# Shaping a minibinder against a YbeD family protein

The target is a YbeD family protein from Aliamphritea, and the sequence used may be a single domain of it.

Target sequence: MSEQEAPKIEFPCADYPVKILGRSAPDYKEFVLDVVRKYDPALDVSKVVEQPSKKGNFTAIRIKMTAASAEALEAMHKEFMASGRVQMVM

The binder is a helical miniprotein of 74 residues.

Starting design: SDEAFRYIGFPLLRARLNPTRESYREARASLERIARRLPDGSELVRAAARILERHENKPGNFEQVVDEISRLIQ

The two are predicted to dock like this:
Amino acid sequence: MSEQEAPKIEFPCADYPVKILGRSAPDYKEFVLDVVRKYDPALDVSKVVEQPSKKGNFTAIRIKMTAASAEALEAMHKEFMASGRVQMVM
Amino acid sequence: SDEAFRYIGFPLLRARLNPTRESYREARASLERIARRLPDGSELVRAAARILERHENKPGNFEQVVDEISRLIQ
Repeated sequence: MSEQEAPKIEFPCADYPVKILGRSAPDYKEFVLDVVRKYDPALDVSKVVEQPSKKGNFTAIRIKMTAASAEALEAMHKEFMASGRVQMVM
Repeated sequence: SDEAFRYIGFPLLRARLNPTRESYREARASLERIARRLPDGSELVRAAARILERHENKPGNFEQVVDEISRLIQ
């Protein structure tokens, strides 16, 4: 019975799932992918899922990326938040 | 509100990278400190903190935490 810890993520980490939530816009998916490709140039776009919120005001982009390091993930999070278009990355 | 969500994502990153009871508790504490400083929207941040608390003894699949927090968003 596992009541303790999952394994620590080791880098590079393949298929690292990220959800990027922001206000809906026609170019939102393209915007998100342009940022992610800076950190994962080989991003597998076939696994990208676009999901509008119930009210339609927000859209989540779910991706699976190869994460090079904790520092790279932090930098990507900061770039998304600085864009003013993203409400949350998780 | 929309502004509250800007404060949730970054505290969760450490817990995802090293999913332990301690890292979940640290993320929860960070969210609770943030909620005390938000006159509006603190309920959403506190709800996210309660979700972390419910999973801190089983920190395995962080995707469940993500899914539960996502359901707070409309």

The site spans a target helix bearing Ala70, Glu74, His77 and Met81, strands bearing Tyr16, Lys19, Leu21, Met88 and Met90, and the N-terminal loop. All structures and binding effects here are predicted by computation; none was measured in a laboratory. Each variant is built on the running best and compared with it.

## 1. Positions 5 and 69

Changing phenylalanine 5 to leucine in helix 1 and isoleucine 69 to valine in helix 4 is predicted to improve binding. Both changes carry forward.

Leu5 keeps the phenylalanine's contact with target Met88 and adds Gln87. Val69 still touches target Met90 and now meets Met88 too. Smaller hydrophobic side chains may let the helices settle against this strand, though neither change is tested alone.

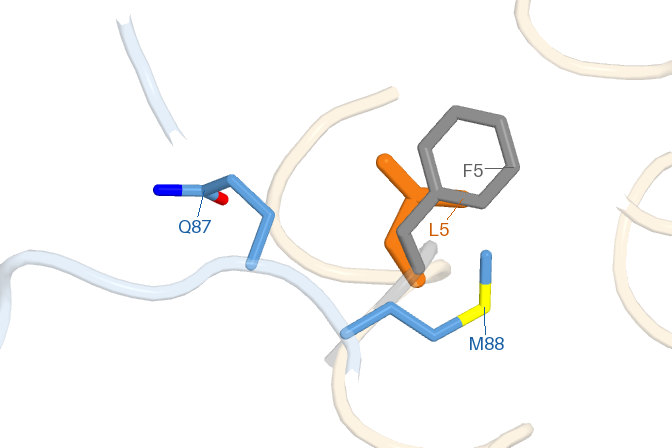
Phenylalanine 5 to leucine beside target Gln87 and Met88, with the old side chain gray, the new one orange and target residues blue. Dashes in these pictures mark polar contacts in a single prediction; the discussion ignores those that don't recur across predictions.

## 2. Positions 6, 13 and 17

With arginine 6 to lysine, leucine 13 to glutamate and leucine 17 to alanine, all in helix 1, the variant ranks far worse.

It yields no reliable bound structure, so only the old contacts can guide us. Arg6 hydrogen-bonded to the target backbone at Met81 and Val86, Leu13 lay against target Leu73, Glu74 and His77, and Leu17 against Phe11 and Ala70. A glutamate in that partly nonpolar patch, beside another acid, is a plausible liability.

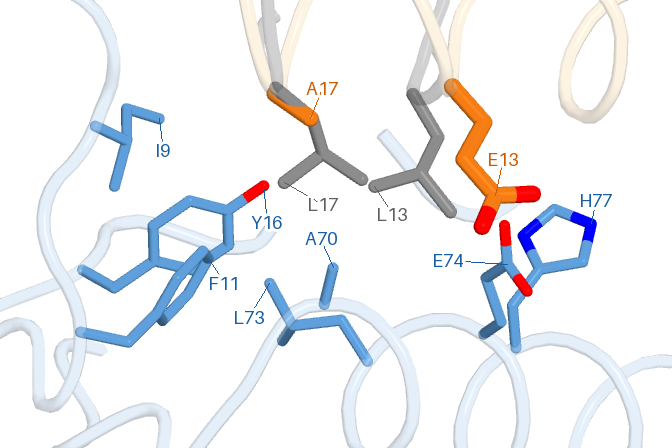
Leucine 13 to glutamate and leucine 17 to alanine, overlaid on the earlier pose near target Phe11, Ala70, Leu73, Glu74 and His77.

## 3. Positions 6, 10 and 21

Arginine 6 to glycine and phenylalanine 10 to tryptophan in helix 1, with arginine 21 to proline in helix 2, give a variant inferior by the score.

Gly6 makes a backbone hydrogen bond with target Gln87 but has no side chain to replace the arginine's bonds. Trp10 meets target Glu74 and His77 as before, and Pro21 only grazes Glu5. Binder Arg14 also loses its salt bridge to target Glu74. The missing polar contacts may explain the decline.

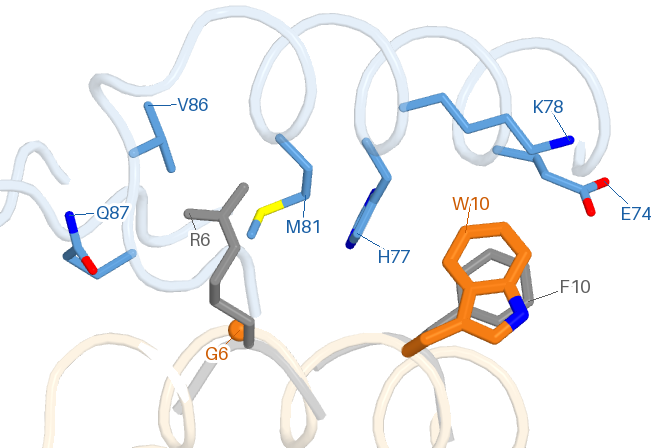
Phenylalanine 10 to tryptophan and arginine 6 to glycine near target Glu74, His77, Met81 and Gln87.

## 4. Positions 9 and 63

Glycine 9 to arginine in helix 1, paired with glutamate 63 to alanine in helix 4, is predicted to impair binding severely.

No dependable pose emerges. Gly9 sat close to target His77, Met88 and Val89, while Glu63 merely brushed Pro17. A glycine facing the target often marks a spot with little room, so crowding by arginine is the likelier cause.

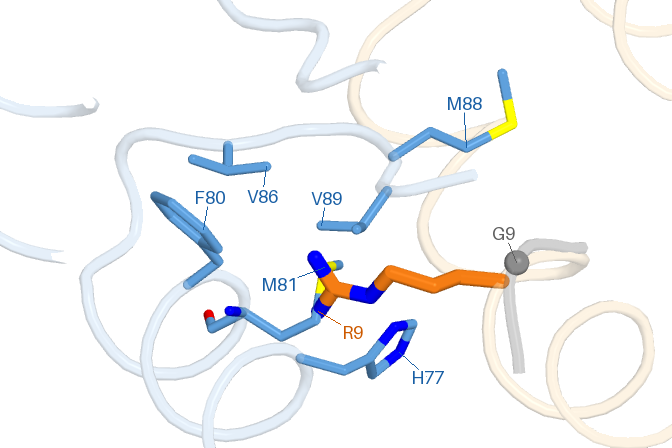
Glycine 9 to arginine, overlaid on the earlier pose among target His77, Met88 and Val89.

## 5. Positions 13 and 63

Leucine 13 to methionine in helix 1 and glutamate 63 to aspartate in helix 4 rank better, making a new running best.

Met13 retains target Leu73 and Glu74 but not His77, and Asp63 remains marginal at Pro17. Binder Leu17 trades target Phe11 for Tyr16, and the Arg14 salt bridge disappears. Flexible, nonpolar methionine may fit this patch well, but the contacts do not clearly explain the gain.

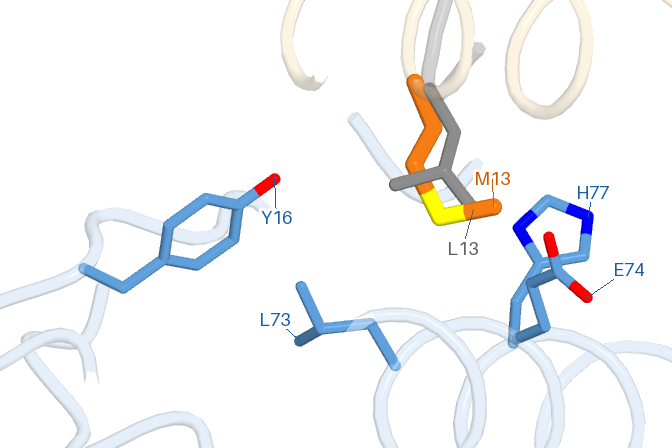
Leucine 13 to methionine beside target Tyr16, Leu73, Glu74 and His77.

## 6. Positions 8 and 73

A variant with isoleucine 8 to valine in helix 1 and isoleucine 73 to threonine in helix 4 is inferior by the score.

Both isoleucines rested on target Met88. Val8 has no steady partner, and the more polar Thr73 keeps only target Leu21. Binder Arg6 also loses its bond to target Val86. Uncovering the hydrophobic Met88 probably costs more than a new contact between binder Phe10 and target Lys78 returns.

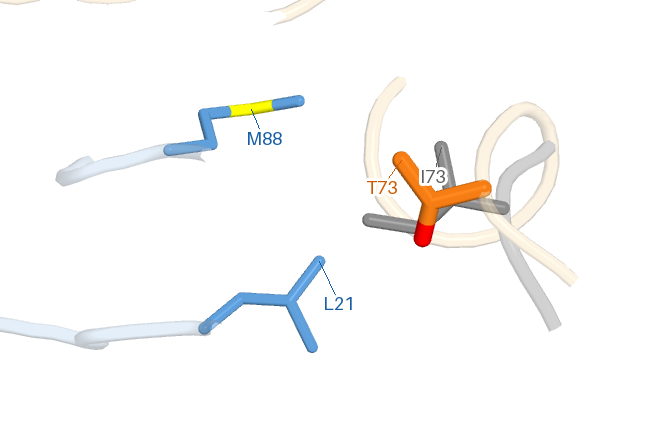
Isoleucine 73 to threonine beside target Leu21 and Met88.

## 7. Positions 6 and 16

Two helix 1 changes, arginine 6 to tryptophan and arginine 16 to glutamine, rank far worse.

The complex cannot be modelled with confidence. Arg16 had lain against target Ile9 and Tyr16 and hydrogen-bonded to the backbone of Pro17, while Arg6 bonded to Met81 and Val86. Arginine combines a long nonpolar stem with a hydrogen-bonding tip, and neither replacement reproduces that shape. Either loss could be responsible.

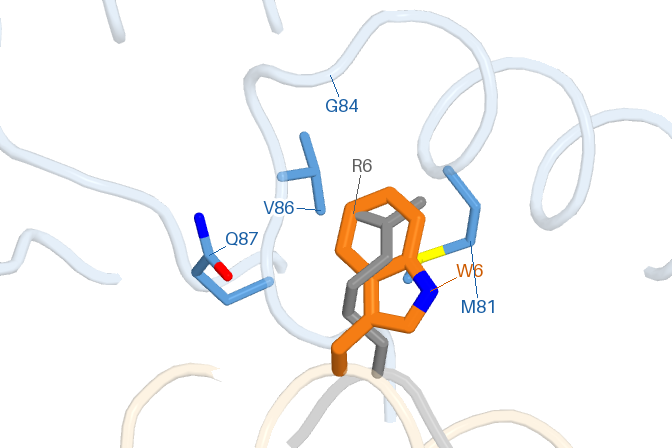
Arginine 6 to tryptophan near target Met81, Val86 and Gln87.

## 8. Positions 6 and 74

Predicted binding is impaired by arginine 6 to isoleucine in helix 1 together with glutamine 74 to glutamate at the binder's C-terminus.

Ile6 touches target Met81 and Gln87 and makes a backbone hydrogen bond with the latter, but its side chain cannot donate the bonds arginine did. The terminal residue loses only a faint contact with target Lys54. Hydrophobic contact at position 6 seems an incomplete substitute.

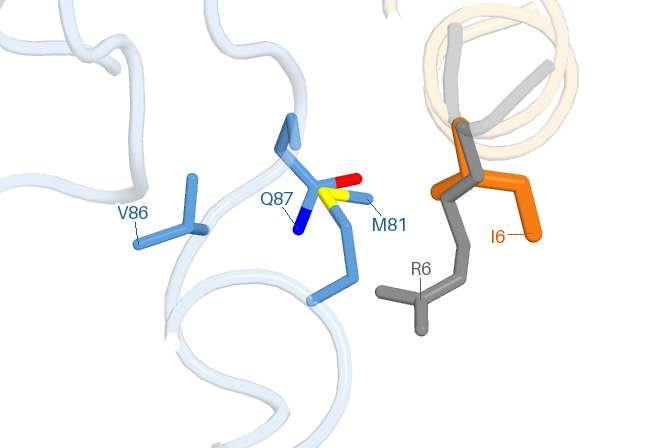
Arginine 6 to isoleucine near target Met81, Val86 and Gln87.

## 9. Positions 2, 19 and 60

Three loop changes, aspartate 2 to arginine, proline 19 to leucine and glycine 60 to arginine, prove superior by the score and are all kept.

Arg2 gives up the aspartate's salt bridge to target Arg23 and only skims Phe58 and Gln87. Leu19 and Arg60 lightly touch target Pro7. Binder Arg14 regains its salt bridge to target Glu74, but Arg6 loses its bond to Val86 and Val66 leaves Met90. Added positive charge may suit the target's acidic N-terminus, though these contacts do not establish that.

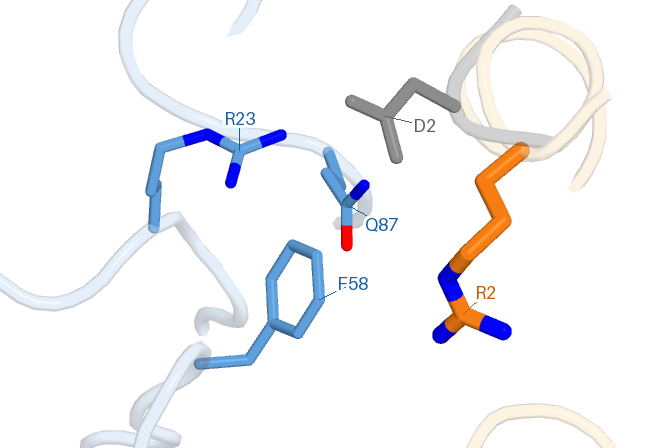
Aspartate 2 to arginine near target Arg23, Phe58 and Gln87.

## 10. Positions 10, 34 and 70

Phenylalanine 10 to leucine in helix 1, isoleucine 34 to glutamate in helix 2 and serine 70 to alanine in helix 4 together rank worse.

Leu10 preserves the contacts with target Glu74 and His77, while binder Ala70 loses the serine's hydrogen bond to target Lys19. Position 34 has no steady target contact either way, so a charge there might instead disturb the binder's own fold.

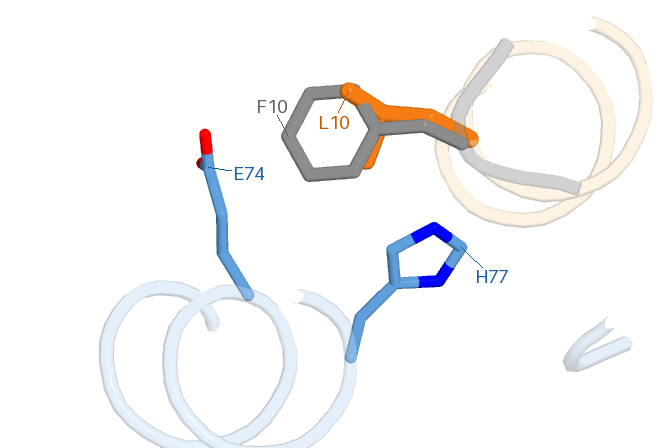
Phenylalanine 10 to leucine beside target Glu74 and His77.

## 11. Positions 17, 58 and 64

Leucine 17 to arginine in helix 1, lysine 58 to arginine in a loop and glutamine 64 to arginine in helix 4 are predicted to impair binding.

Arg17 keeps the leucine's contact with target Ala70 and adds a backbone hydrogen bond with Ile9. The other two positions stay clear of the target. None of the new arginines finds a salt bridge across the interface, but the contacts show no clear cause for the decline.

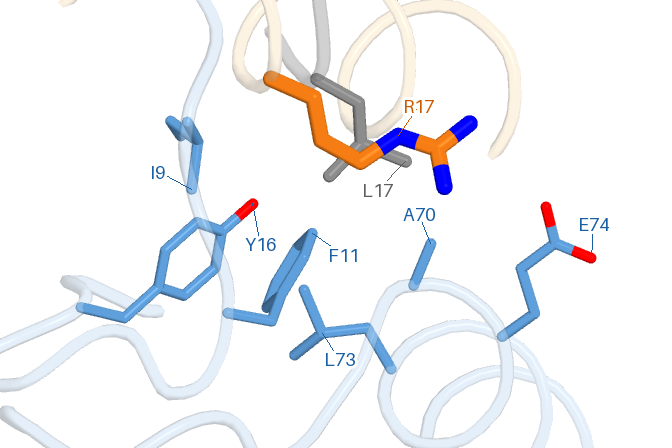
Leucine 17 to arginine near target Ile9, Phe11, Ala70 and Glu74.

## 12. Positions 2, 8 and 10

Arginine 2 to tyrosine in the opening loop, plus isoleucine 8 to methionine and phenylalanine 10 to tyrosine in helix 1, is inferior by the score.

Tyr2 lies against target Phe58 and hydrogen-bonds to Gln87, and Met8 stays on Met88. However, Tyr10 loses target Glu74 and binder Ile73 loses Met88. Gains at the edge may not repay losses nearer the center.

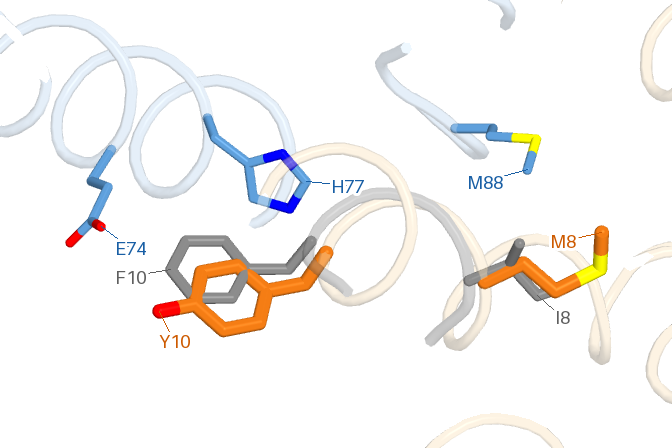
Phenylalanine 10 to tyrosine and isoleucine 8 to methionine near target Glu74, His77 and Met88.

## 13. Positions 6, 10 and 73

Combining arginine 6 to glycine and phenylalanine 10 to tyrosine in helix 1 with isoleucine 73 to valine in helix 4 ranks worse.

Gly6 keeps the backbone hydrogen bond with target Gln87, by now the arginine's only steady contact. Tyr10 hydrogen-bonds to target Glu74 but leaves His77, and Val73 keeps Leu21 while swapping Met88 for Phe58. Neither tyrosine variant holds both Glu74 and His77, which suggests an awkward fit. Glycine may also loosen the helix.

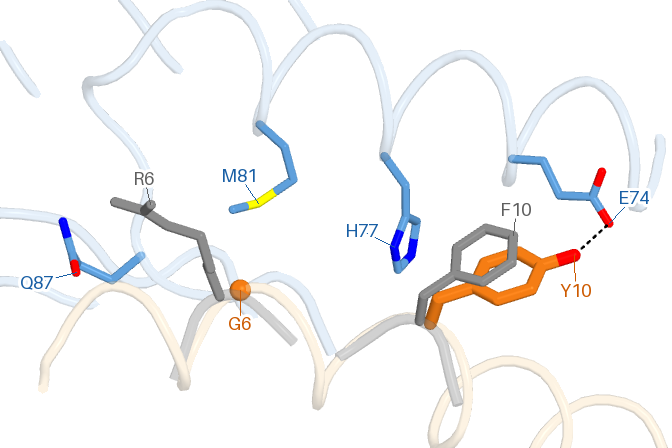
Phenylalanine 10 to tyrosine and arginine 6 to glycine near target Glu74, His77, Met81 and Gln87.

## 14. Positions 10 and 17

Within helix 1, phenylalanine 10 to leucine plus leucine 17 to arginine is predicted to impair binding.

Leu10 holds target Glu74 and His77 and gains a hydrogen bond to the latter through its backbone. Arg17 again touches target Ala70 and bonds to the Ile9 backbone, without pairing its charge. The contacts look no poorer, so they leave this outcome unexplained.

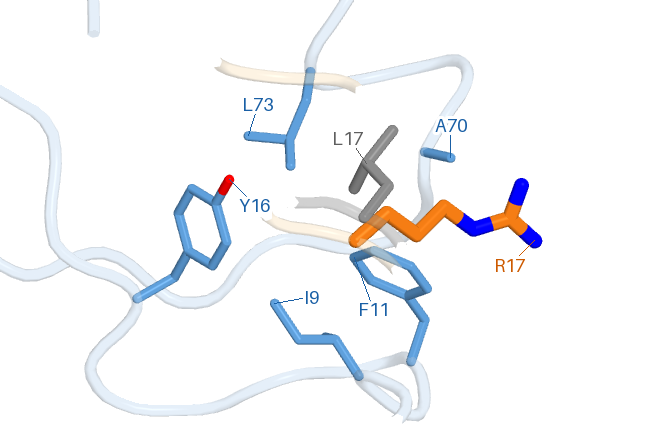
Leucine 17 to arginine near target Ile9, Phe11, Tyr16 and Ala70.

## 15. Positions 17 and 70

Leucine 17 to arginine in helix 1 and serine 70 to alanine in helix 4 are superior by the score, and both join the running best.

This time Arg17 forms a salt bridge with target Glu74, rests on Phe11 in place of Ala70, and makes the backbone bond with Ile9. Binder Ala70 gives up the hydrogen bond to target Lys19, but Leu19 and Thr20 engage target Ala6 and Glu5. Both changes appeared in losing variants, so their value seems to depend on context, perhaps on whether Arg17 reaches an acid.

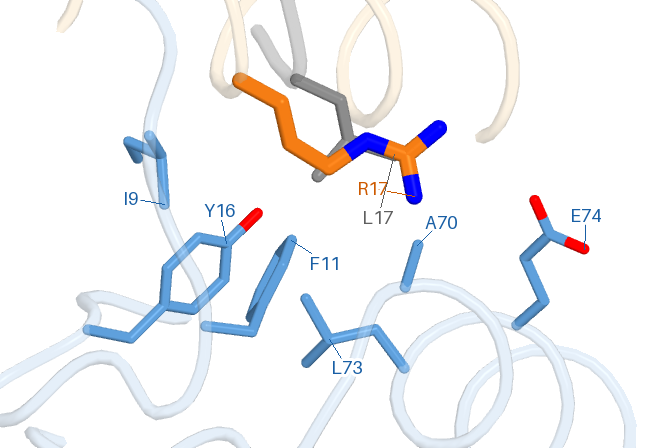
Leucine 17 to arginine near target Ile9, Phe11, Ala70 and Glu74.

## 16. Positions 16 and 20

Arginine 16 to phenylalanine in helix 1, with threonine 20 to valine in the following loop, ranks far worse.

No trustworthy bound arrangement is found. Arg16 had lain along target Tyr16 and Pro17, and Thr20 against Glu5. A rigid ring may be unable to follow the arginine's path, and valine removes a hydroxyl from a polar neighborhood.

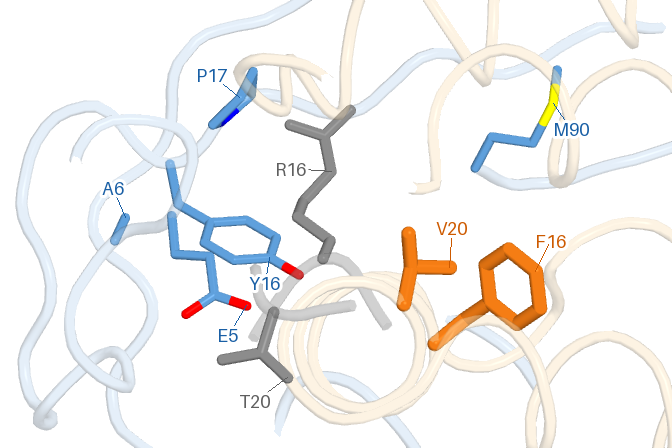
Arginine 16 to phenylalanine and threonine 20 to valine, overlaid on the earlier pose near target Glu5, Tyr16 and Pro17.

## 17. Positions 13 and 16

Changing methionine 13 to glutamine and arginine 16 to glutamine, both in helix 1, is predicted to impair binding greatly.

The pose is again uncertain. Met13 had covered target Leu73, Glu74 and His77, and Arg16 covered Tyr16 and Pro17. Glutamine offers less nonpolar surface at both spots. Every replacement of Arg16, and each polar one at position 13, accompanies a large decline, though none is tested alone.

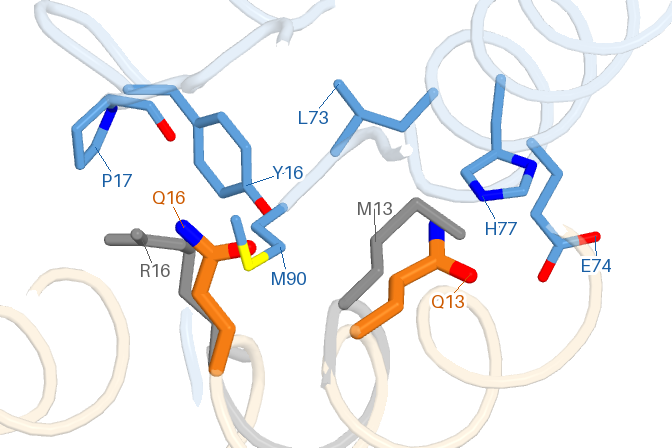
Arginine 16 to glutamine and methionine 13 to glutamine, overlaid on the earlier pose near target Tyr16, Pro17, Leu73 and His77.

## 18. Positions 10 and 73

Phenylalanine 10 to leucine in helix 1 and isoleucine 73 to valine in helix 4 rank better, and both are kept.

Leu10 maintains contact with target Glu74 and His77. Val73 stays on target Leu21 and Phe58 while exchanging Met88 for Gln87. Both changes had appeared in inferior combinations. Smaller nonpolar side chains may suit the present background, but the contacts change too little to say why.

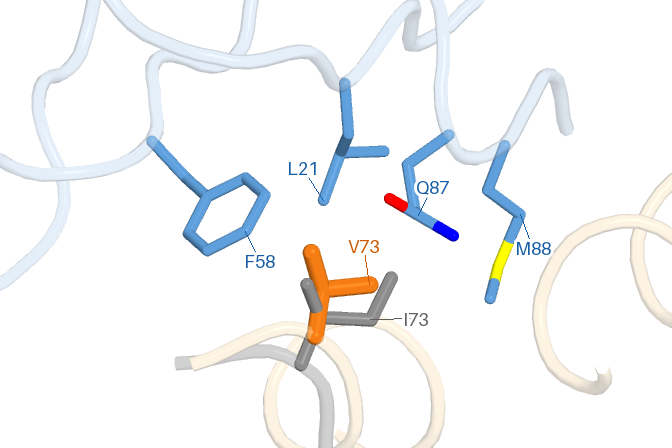
Isoleucine 73 to valine near target Leu21, Phe58, Gln87 and Met88.

## The overall best

Variant 18 is the overall best, combining the changes from variants 1, 5, 9, 15 and 18. It ranks far better than the starting design, and its interface is predicted with confidence.

Final design: SREALRYIGLPLMRARRNLTRESYREARASLERIARRLPDGSELVRAAARILERHENKPRNFDQVVDEVARLVQ

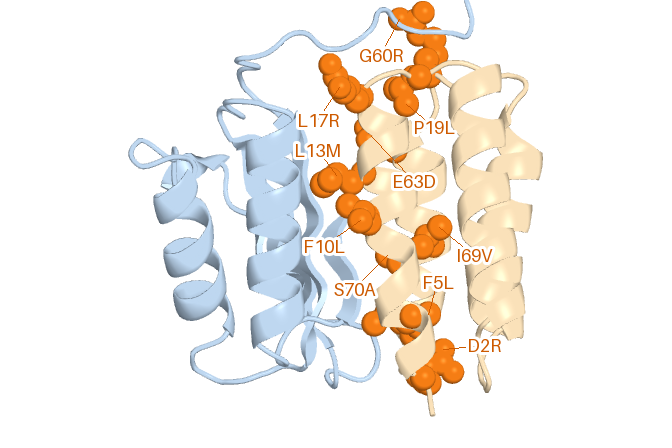
The final complex, with the target pale blue, the binder pale orange and side chains that differ from the start as orange spheres.

## What this target wants from a binder

The predictions favor moderately sized hydrophobic side chains over the target's strands. Binder Leu5, Ile8 and Val69 cover target Met88, while Leu12, Val66 and Val69 cover Met90, and Val73 meets Leu21 and Phe58. Against the target helix, they favor binder Leu10 and Met13 on Glu74 and His77, with glycine at position 9.

Arginines supply much of the rest. Binder Arg6 bonds to the target backbone at Met81 and Val86, Arg14 pairs with Glu74, and Arg16 lies along Tyr16 and Pro17. Arg17 rests on target Phe11 and bonds to the Ile9 backbone, although it ends up near the like-charged Lys8 and without its salt bridge. Binder residues 18 to 21 and 58 to 60 hold the target's N-terminal loop, and binder Asp67 pairs with target Lys19.

The predictions argue against replacing Arg6 or Arg16, adding bulk at position 9, placing polar residues at 13 or 73, shortening Ile8, or using tyrosine or tryptophan at 10. Because every variant combines changes, these preferences are inferences, and positions 10, 17, 70 and 73 show that the same change can fare differently in different company.